# Shaping a nanobody against PaREP6

How does a binder cover a greasy patch bordered by charges? This largely helical site on PaREP6, a protein from the TACK group, mixes aromatic and aliphatic side chains with acids and bases. Burying the former pays, but burying a charge without a partner is costly.

Target sequence: MEKWKKLEEEAREIRRSEADWNFIESQPPKIRAALKFYVETGDLYVASRIADMSIEEFNDLRKRAGIPNVC

Starting nanobody: QVQLQESGGGLVQAGGSLRLSCAASGSIDSSAAMGWYRQAPGKQREFVAISHRGIDFVAGSVKGRFTISRDNAKNTVYLQMNSLEPEDTAVYYCNVFWGGVDYWGQGTQVTVSA

Predicted complex (target, then binder):
């Protein structure tokens, strides 16, 4: 099972490196927290709950933030 | 069929602490998302904290004061609430997301007096 943890770590680094941090840091605190959580975890559902949005709405926000959908 | 039982609420003076617990019964495992929401009278339900896949997150309004933790062996999530303020007064709800479904507890009242 160590391969799955390594793949998750690699996906996280891609999300971190490609994210638009100026956009993320300019967001209201709740939205900023949700985007940072998504960068760290790739968990679209939980991030949408943090942002108080539907999954569909948060997925659009993720795209605006430049965060690729890699897990 | 997941049932949630919150406990640990009550009346506390400002500056005090409380520890909430939520035990989940039924067939869930460590992949479930477990967390806390709160709702003050006349307000919308507000996200407080979540634990998922070994990652813990708390809302910015309570960061530094509240800590979430989890005991997977007991299917139980905890919320440690320190430096409580009157604004923290609310019914606190446990939430579990598992199998594509949200499960909610009945809520536990937390009241913080000045």
């Amino acid at each position: 099972m160590e391969k799955w943890k390594k793949l998750e770590e690699e996906a996280r680094e891609i999300r971190r490196s490609e994210a638009d941090w100026n956009f993320i840091e300019s967001q209201p605190p709740k939205i900023r927290a949700a985007l940072k959580f998504y960068v760290e975890t790739g968990d679209l559902y939980v991030a949408s709950r943090i942002a108080d949005m539907s999954i569909e709405e948060f997925n659009d926000l993720r795209k605006r933030a430049g965060i690729p959908n890699v897990c | 069929q997941v049932q949630l039982q919150e406990s640990g609420g009550g009346l506390v003076q400002a500056g005090g602490s409380l520890r909430l617990s939520c035990a989940a019964s039924g067939s869930i495992d460590s992949s479930a998302a477990m967390g806390w929401y709160r709702q003050a009278p006349g307000k919308q339900r507000e996200f407080v904290a979540i634990s998922h896949r070994g990652i813990d997150f708390v809302a910015g309004s309570v960061k530094g004061r509240f800590t979430i933790s989890r005991d997977n062996a007991k299917n139980t999530v905890y919320l440690q609430m320190n430096s409580l303020e009157p604004e923290d007064t609310a019914v606190y709800y446990c939430n579990v997301f598992w199998g594509g479904v949200d499960y909610w507890g009945q809520g536990t009242q937390v009241t913080v007096s000045a």

Numbering is sequential along each chain, with no antibody scheme. All structures and effects on binding here are computed, not measured. Mutations always belong to the binder and are made on the incumbent, the best design so far.

## 1. Positions 55 and 102

We mutate I to T at position 55 and D to E at position 102. In CDR2, I55 rests on target F37 and T41; in CDR3, D102 hydrogen-bonds to target Y45 and pairs with R49. Could this cost the binder some grip?

No, the predicted grip tightens, and this becomes the incumbent. T55 touches F37, while E102 retains both polar contacts. A more polar 55 or a longer acid may help, but we cannot separate them.

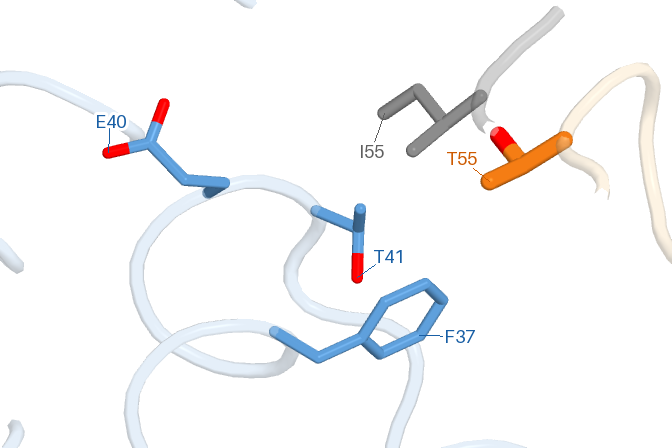
I to T at position 55 near target F37, E40 and T41, with old side chains gray, new ones orange and target residues blue throughout. The close-ups each come from a single predicted structure, whose polar contacts are dashed; the description keeps to bonds found in a majority of the models.

## 2. Position 97

Next comes F to L at position 97, where the CDR3 ring lies against target Y45. I need a binder at least as good as the incumbent. Does this one qualify?

Yes, it is predicted to surpass it by far, and we keep it. L97 meets target V46 and R49, and the pose shifts. Binder A33 trades target Y45 for V46, binder I50 trades Y45 and V46 for F37, and framework F47 gains target A33. Removing the rigid ring probably lets the surfaces settle together.

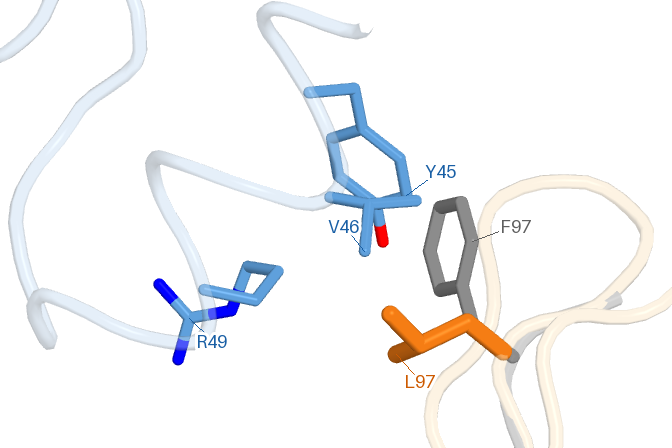
F to L at position 97 by target Y45, V46 and R49, with the old binder overlaid on the new pose.

## 3. Positions 33 and 52

Take A to V at position 33 and H to Y at position 52. Binder A33, in CDR1, touches target V46; H52, in CDR2, contacts target F37 and V46 and hydrogen-bonds to D43. Does the binder bind better?

No, far worse in the prediction, which finds no reliable pose. Both side chains grow, so either may crowd the area around V46.

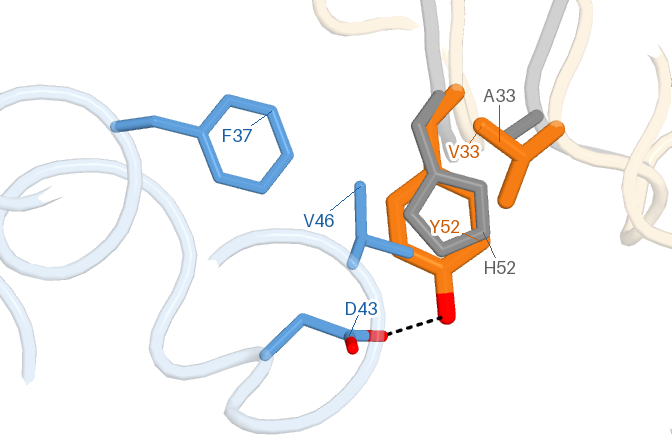
H to Y at position 52 and A to V at position 33, with target F37, D43 and V46.

## 4. Positions 55 and 100

Now try T to N at position 55 and G to A at position 100. T55 currently rests on target T41, and G100, in CDR3, grazes target Y45. Will the binder engage more strongly?

No, modelled binding is much weaker. N55 touches F37 and T41 and hydrogen-bonds to target D43, but A100 makes no lasting contact and binder L97 loses target V46. Perhaps the loop needs glycine's flexibility.

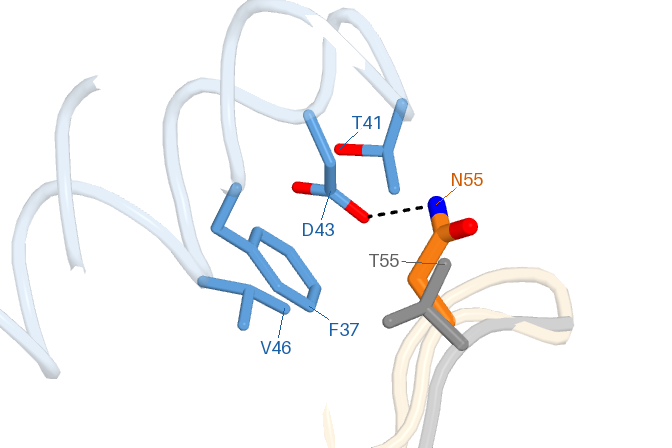
T to N at position 55 among target F37, T41, D43 and V46, with the old binder overlaid.

## 5. Positions 50 and 53

Consider I to L at position 50 and R to N at position 53, both in CDR2. Binder I50 contacts target F37 and I50, while R53 has no stable partner. Would binding differ from the incumbent's?

Yes, it is predicted to be far weaker, with no dependable pose. Leucine's different branching may fit poorly, though losing the arginine could also matter.

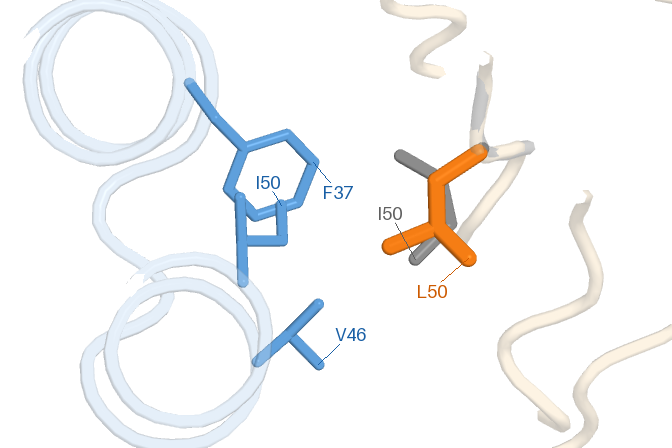
I to L at position 50, overlaid on the earlier pose beside target F37, V46 and I50.

## 6. Positions 57 and 100

Here we have F to W at position 57 and G to E at position 100. F57, in CDR2, lies on target K36 and F37; G100 brushes target Y45. Could these loosen the grip?

Yes, the computed grip loosens greatly, and the binder's placement becomes uncertain. The indole may be too large, or glutamate may disturb CDR3.

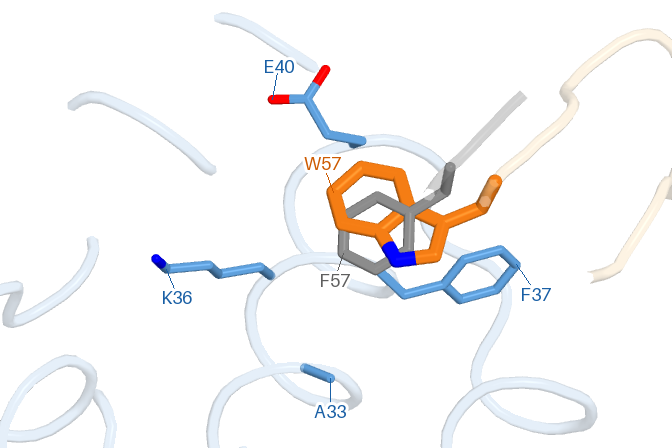
F to W at position 57, with target A33, K36, F37 and E40.

## 7. Positions 50 and 97

This design has I to A at position 50 and L to W at position 97. Binder I50 covers target F37 and I50, and L97 meets target V46 and R49. I want at least the incumbent's performance. Do I get it?

No, predicted binding falls far short, without a trustworthy pose. Alanine may leave a hollow, while tryptophan puts a ring back where removing one helped.

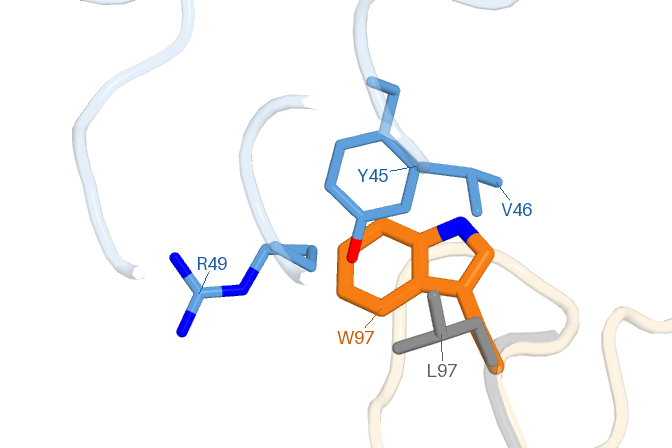
L to W at position 97, overlaid on the earlier pose near target Y45, V46 and R49.

## 8. Positions 100 and 102

We make G to L at position 100 and E to Y at position 102. G100 skims target Y45, and E102 forms a salt bridge with target R49. Is binding better?

No, it is expected to be much worse, and no convincing pose emerges. Tyrosine cannot supply the negative charge, and leucine may constrain the loop.

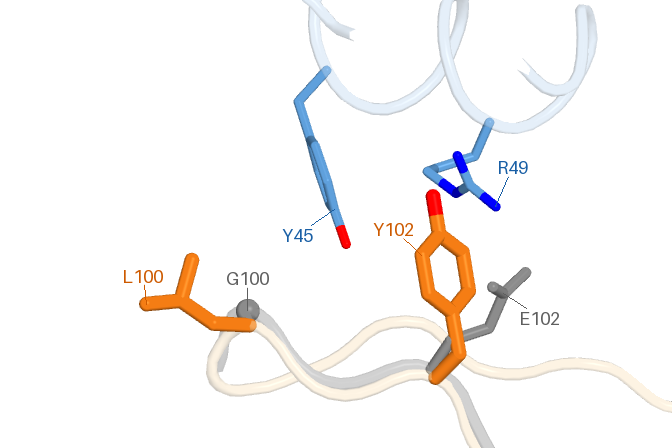
E to Y at position 102 and G to L at position 100, overlaid on the earlier pose by target Y45 and R49.

## 9. Positions 52 and 58

Try H to D at position 52 and V to A at position 58. H52 touches target F37 and V46 and hydrogen-bonds to D43; V58, also in CDR2, makes no steady contact. Will engagement strengthen?

Yes, the model has it binding more strongly, so both mutations go forward. D52 touches F37 and D43 despite the like charges. Binder R53 now lies against D43 and hydrogen-bonds to the backbone of target G42. Recruiting that arginine may outweigh the repulsion, though neither mutation is tested alone.

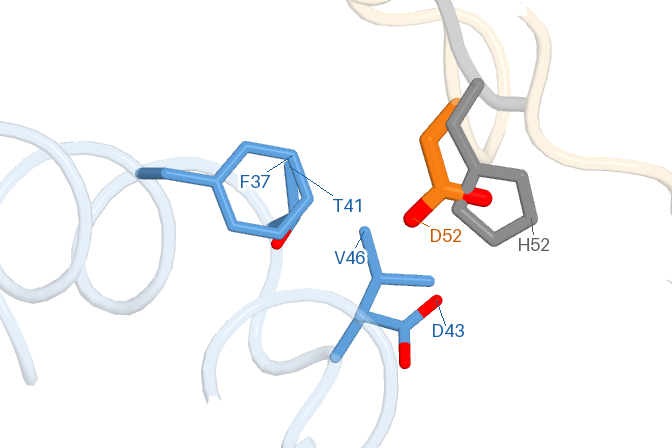
H to D at position 52, with target F37, T41, D43 and V46.

## 10. Position 53

Now comes R to H at position 53. In the new incumbent, R53 forms a salt bridge with target D43 and hydrogen-bonds to the backbone of T41 and G42. Would binding change?

Yes, it is predicted to weaken sharply. The pose shifts, and H53 hydrogen-bonds to target R32 instead. Binder A33 loses target V46, and binder F57 loses target A33. Shorter and mostly neutral, histidine probably cannot anchor the loop at D43.

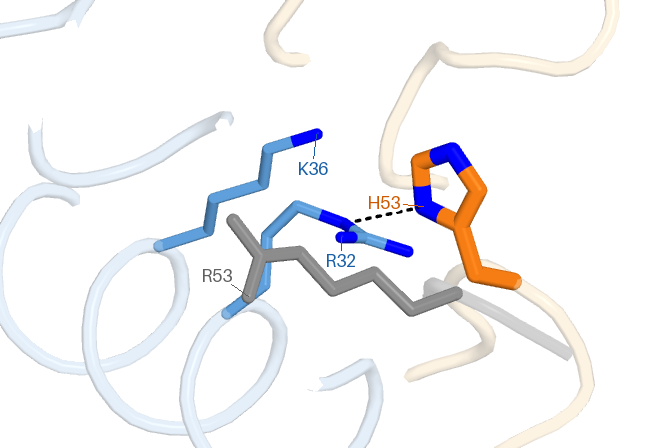
R to H at position 53 near target R32 and K36, with the old binder overlaid.

## 11. Positions 52 and 102

Take D to T at position 52 and E to S at position 102. D52 sits against target F37 and the like-charged D43; E102 pairs with target R49. Could the grip suffer?

Yes, the modelled grip is far looser. T52 touches only F37, S102 has no steady partner, and binder R53 loses its G42 hydrogen bond and D43 packing. Relieving repulsion apparently cannot repay those losses.

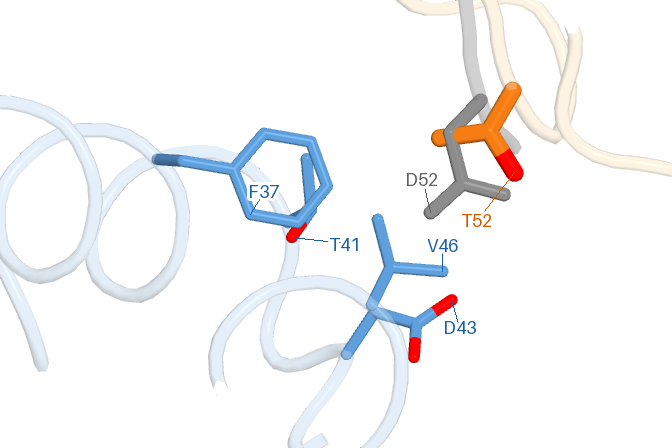
D to T at position 52, with target F37, T41, D43 and V46.

## 12. Positions 50 and 55

Next are I to F at position 50 and T to A at position 55. These residues rest on target F37 and T41, respectively. I need the incumbent matched. Does this design clear that bar?

No, it is predicted to miss widely, with no secure pose. A ring may crowd F37, and alanine offers T41 less surface.

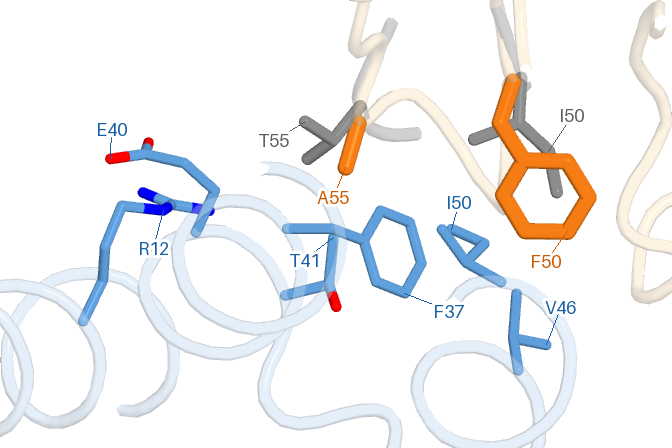
I to F at position 50 and T to A at position 55, overlaid on the earlier pose near target F37, T41 and V46.

## 13. Position 97

Consider L to M at position 97, where leucine now contacts target Y45, V46 and R49. Does methionine bind better?

No, predicted binding is about the same, and leucine stays. M97 touches the same residues, suggesting that a nonaromatic hydrophobic chain of this size suffices.

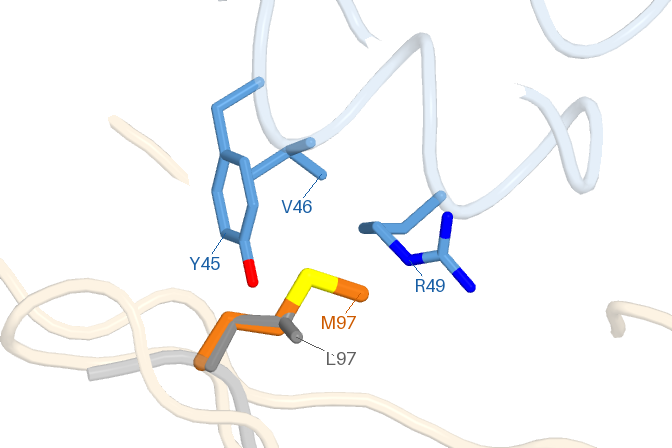
L to M at position 97, with target Y45, V46 and R49.

## 14. Positions 57 and 100

We try F to Y at position 57 and G to L at position 100. F57 covers target A33, K36 and F37, while G100 just reaches target Y45. Will the binder engage more strongly?

No, computed binding is far weaker. Y57 trades target A33 for E40, and L100 lies against Y45 with a backbone hydrogen bond to it. These contacts alone do not explain the drop.

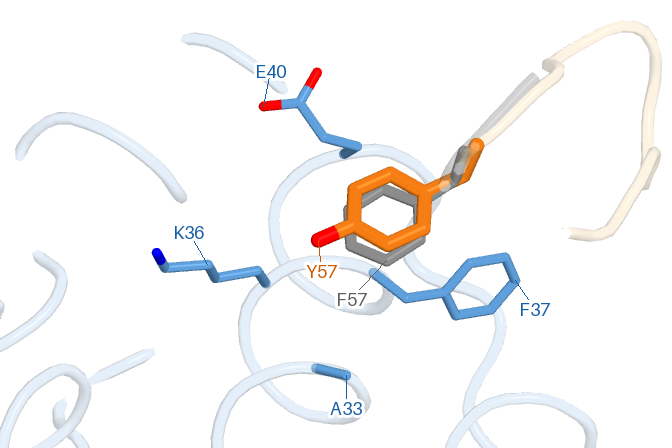
F to Y at position 57, with target A33, K36, F37 and E40.

## 15. Positions 50 and 57

Now take I to L at position 50 and F to L at position 57. Both old residues touch target F37, and F57 also reaches target A33 and K36. Would binding be any different?

Yes, much weaker by prediction, with no settled pose. Both leucines are hydrophobic, so shape probably matters as well as greasiness.

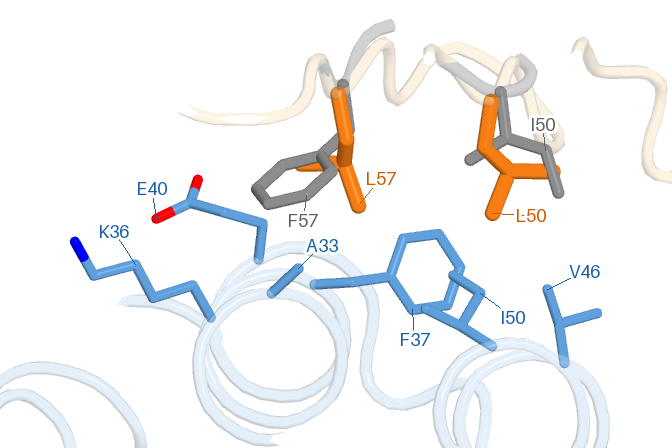
F to L at position 57 and I to L at position 50, overlaid on the earlier pose around target A33, K36 and F37.

## 16. Position 53

This design carries R to V at position 53, where arginine engages target D43 and the T41 and G42 backbone. Could that cost grip?

Yes, the predicted grip loosens drastically, leaving no credible pose. Valine's side chain has neither charge nor hydrogen-bond donors, which likely explains the loss.

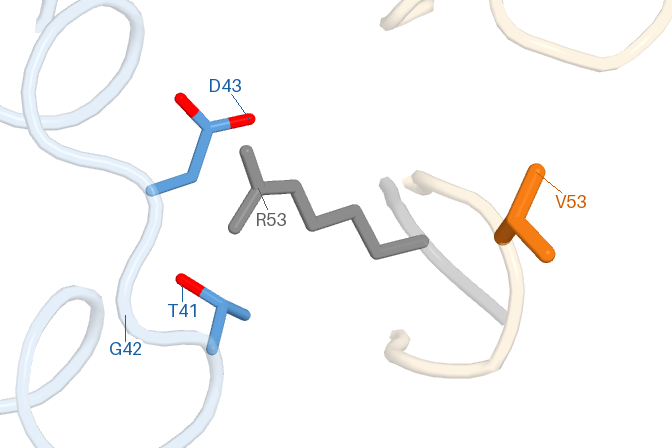
R to V at position 53, overlaid on the earlier pose beside target T41, G42 and D43.

## 17. Positions 33 and 57

Try A to K at position 33 and F to V at position 57. Binder A33 touches target V46; F57 spans target A33, K36 and F37. I need nothing worse than the incumbent. Will this do?

No, modelled binding falls well below it, and the pose is unresolved. Lysine may force charge against a nonpolar surface, while valine offers less cover than the ring.

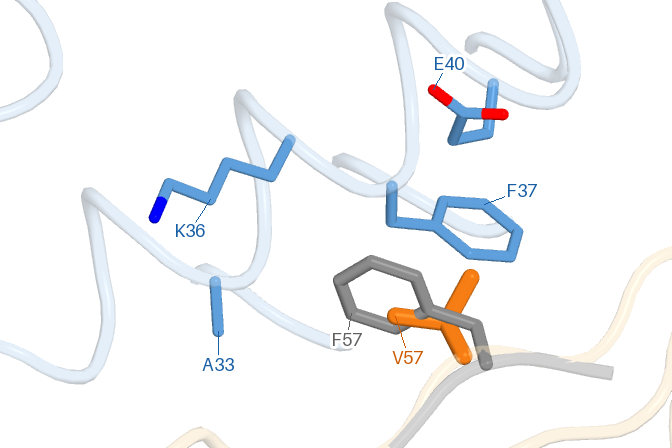
F to V at position 57, overlaid on the earlier pose by target A33, K36, F37 and E40.

## 18. Position 101

Consider V to K at position 101, a CDR3 residue that only grazes target Y45. Is binding better?

No, it is expected to be about the same, so valine stays. K101 also just brushes Y45, probably leaving its charge in solvent.

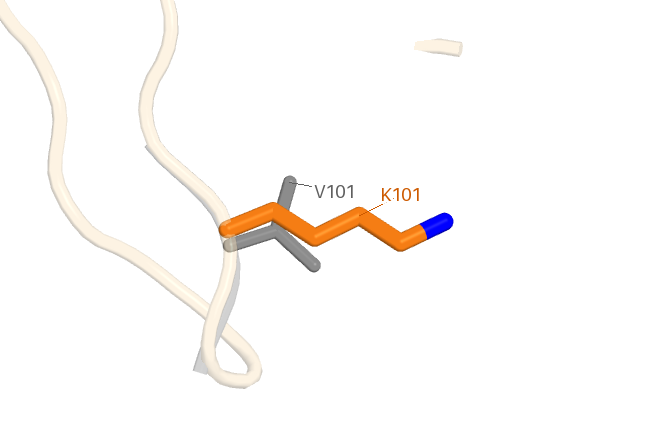
V to K at position 101, with no target residue close enough to draw.

## What PaREP6 asks of a binder

The best design is number 9, carrying D52, T55, A58, L97 and E102. Its interface is modelled with confidence, and it is predicted to bind far better than the starting nanobody.

Its sequence: QVQLQESGGGLVQAGGSLRLSCAASGSIDSSAAMGWYRQAPGKQREFVAISDRGTDFAAGSVKGRFTISRDNAKNTVYLQMNSLEPEDTAVYYCNVLWGGVEYWGQGTQVTVSA

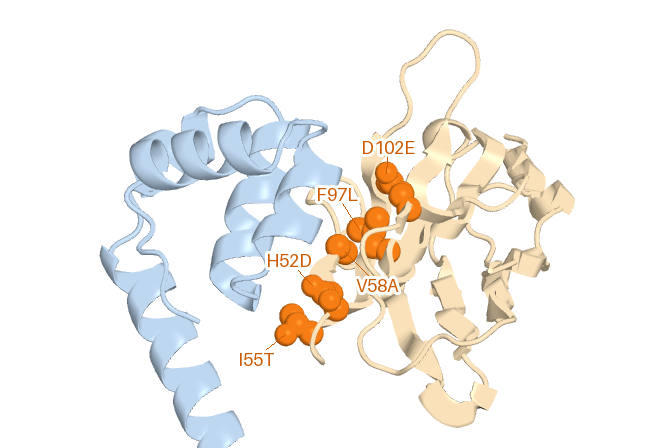
The final complex, with the target pale blue, the binder pale orange and side chains that differ from the start as orange spheres.

The predictions favor a closely fitted hydrophobic center. Binder I50 and F57 cover target F37, binder A33 meets target V46, and framework F47 rests on target A33 and I50. Position 97 suits leucine or methionine against target Y45, V46 and R49.

At the rim, they favor arginine at 53 for target D43 and the neighboring backbone, with aspartate beside it at 52. Threonine at 55 rests on target T41, and glutamate at 102 pairs with target R49. Position 101 tolerates lysine.

They argue against a ring at 97 and against replacing R53. Designs that enlarge binder A33, replace I50, F57 or G100, or remove the acid at 102 also fare poorly, though each carries a second mutation, so those warnings are less certain.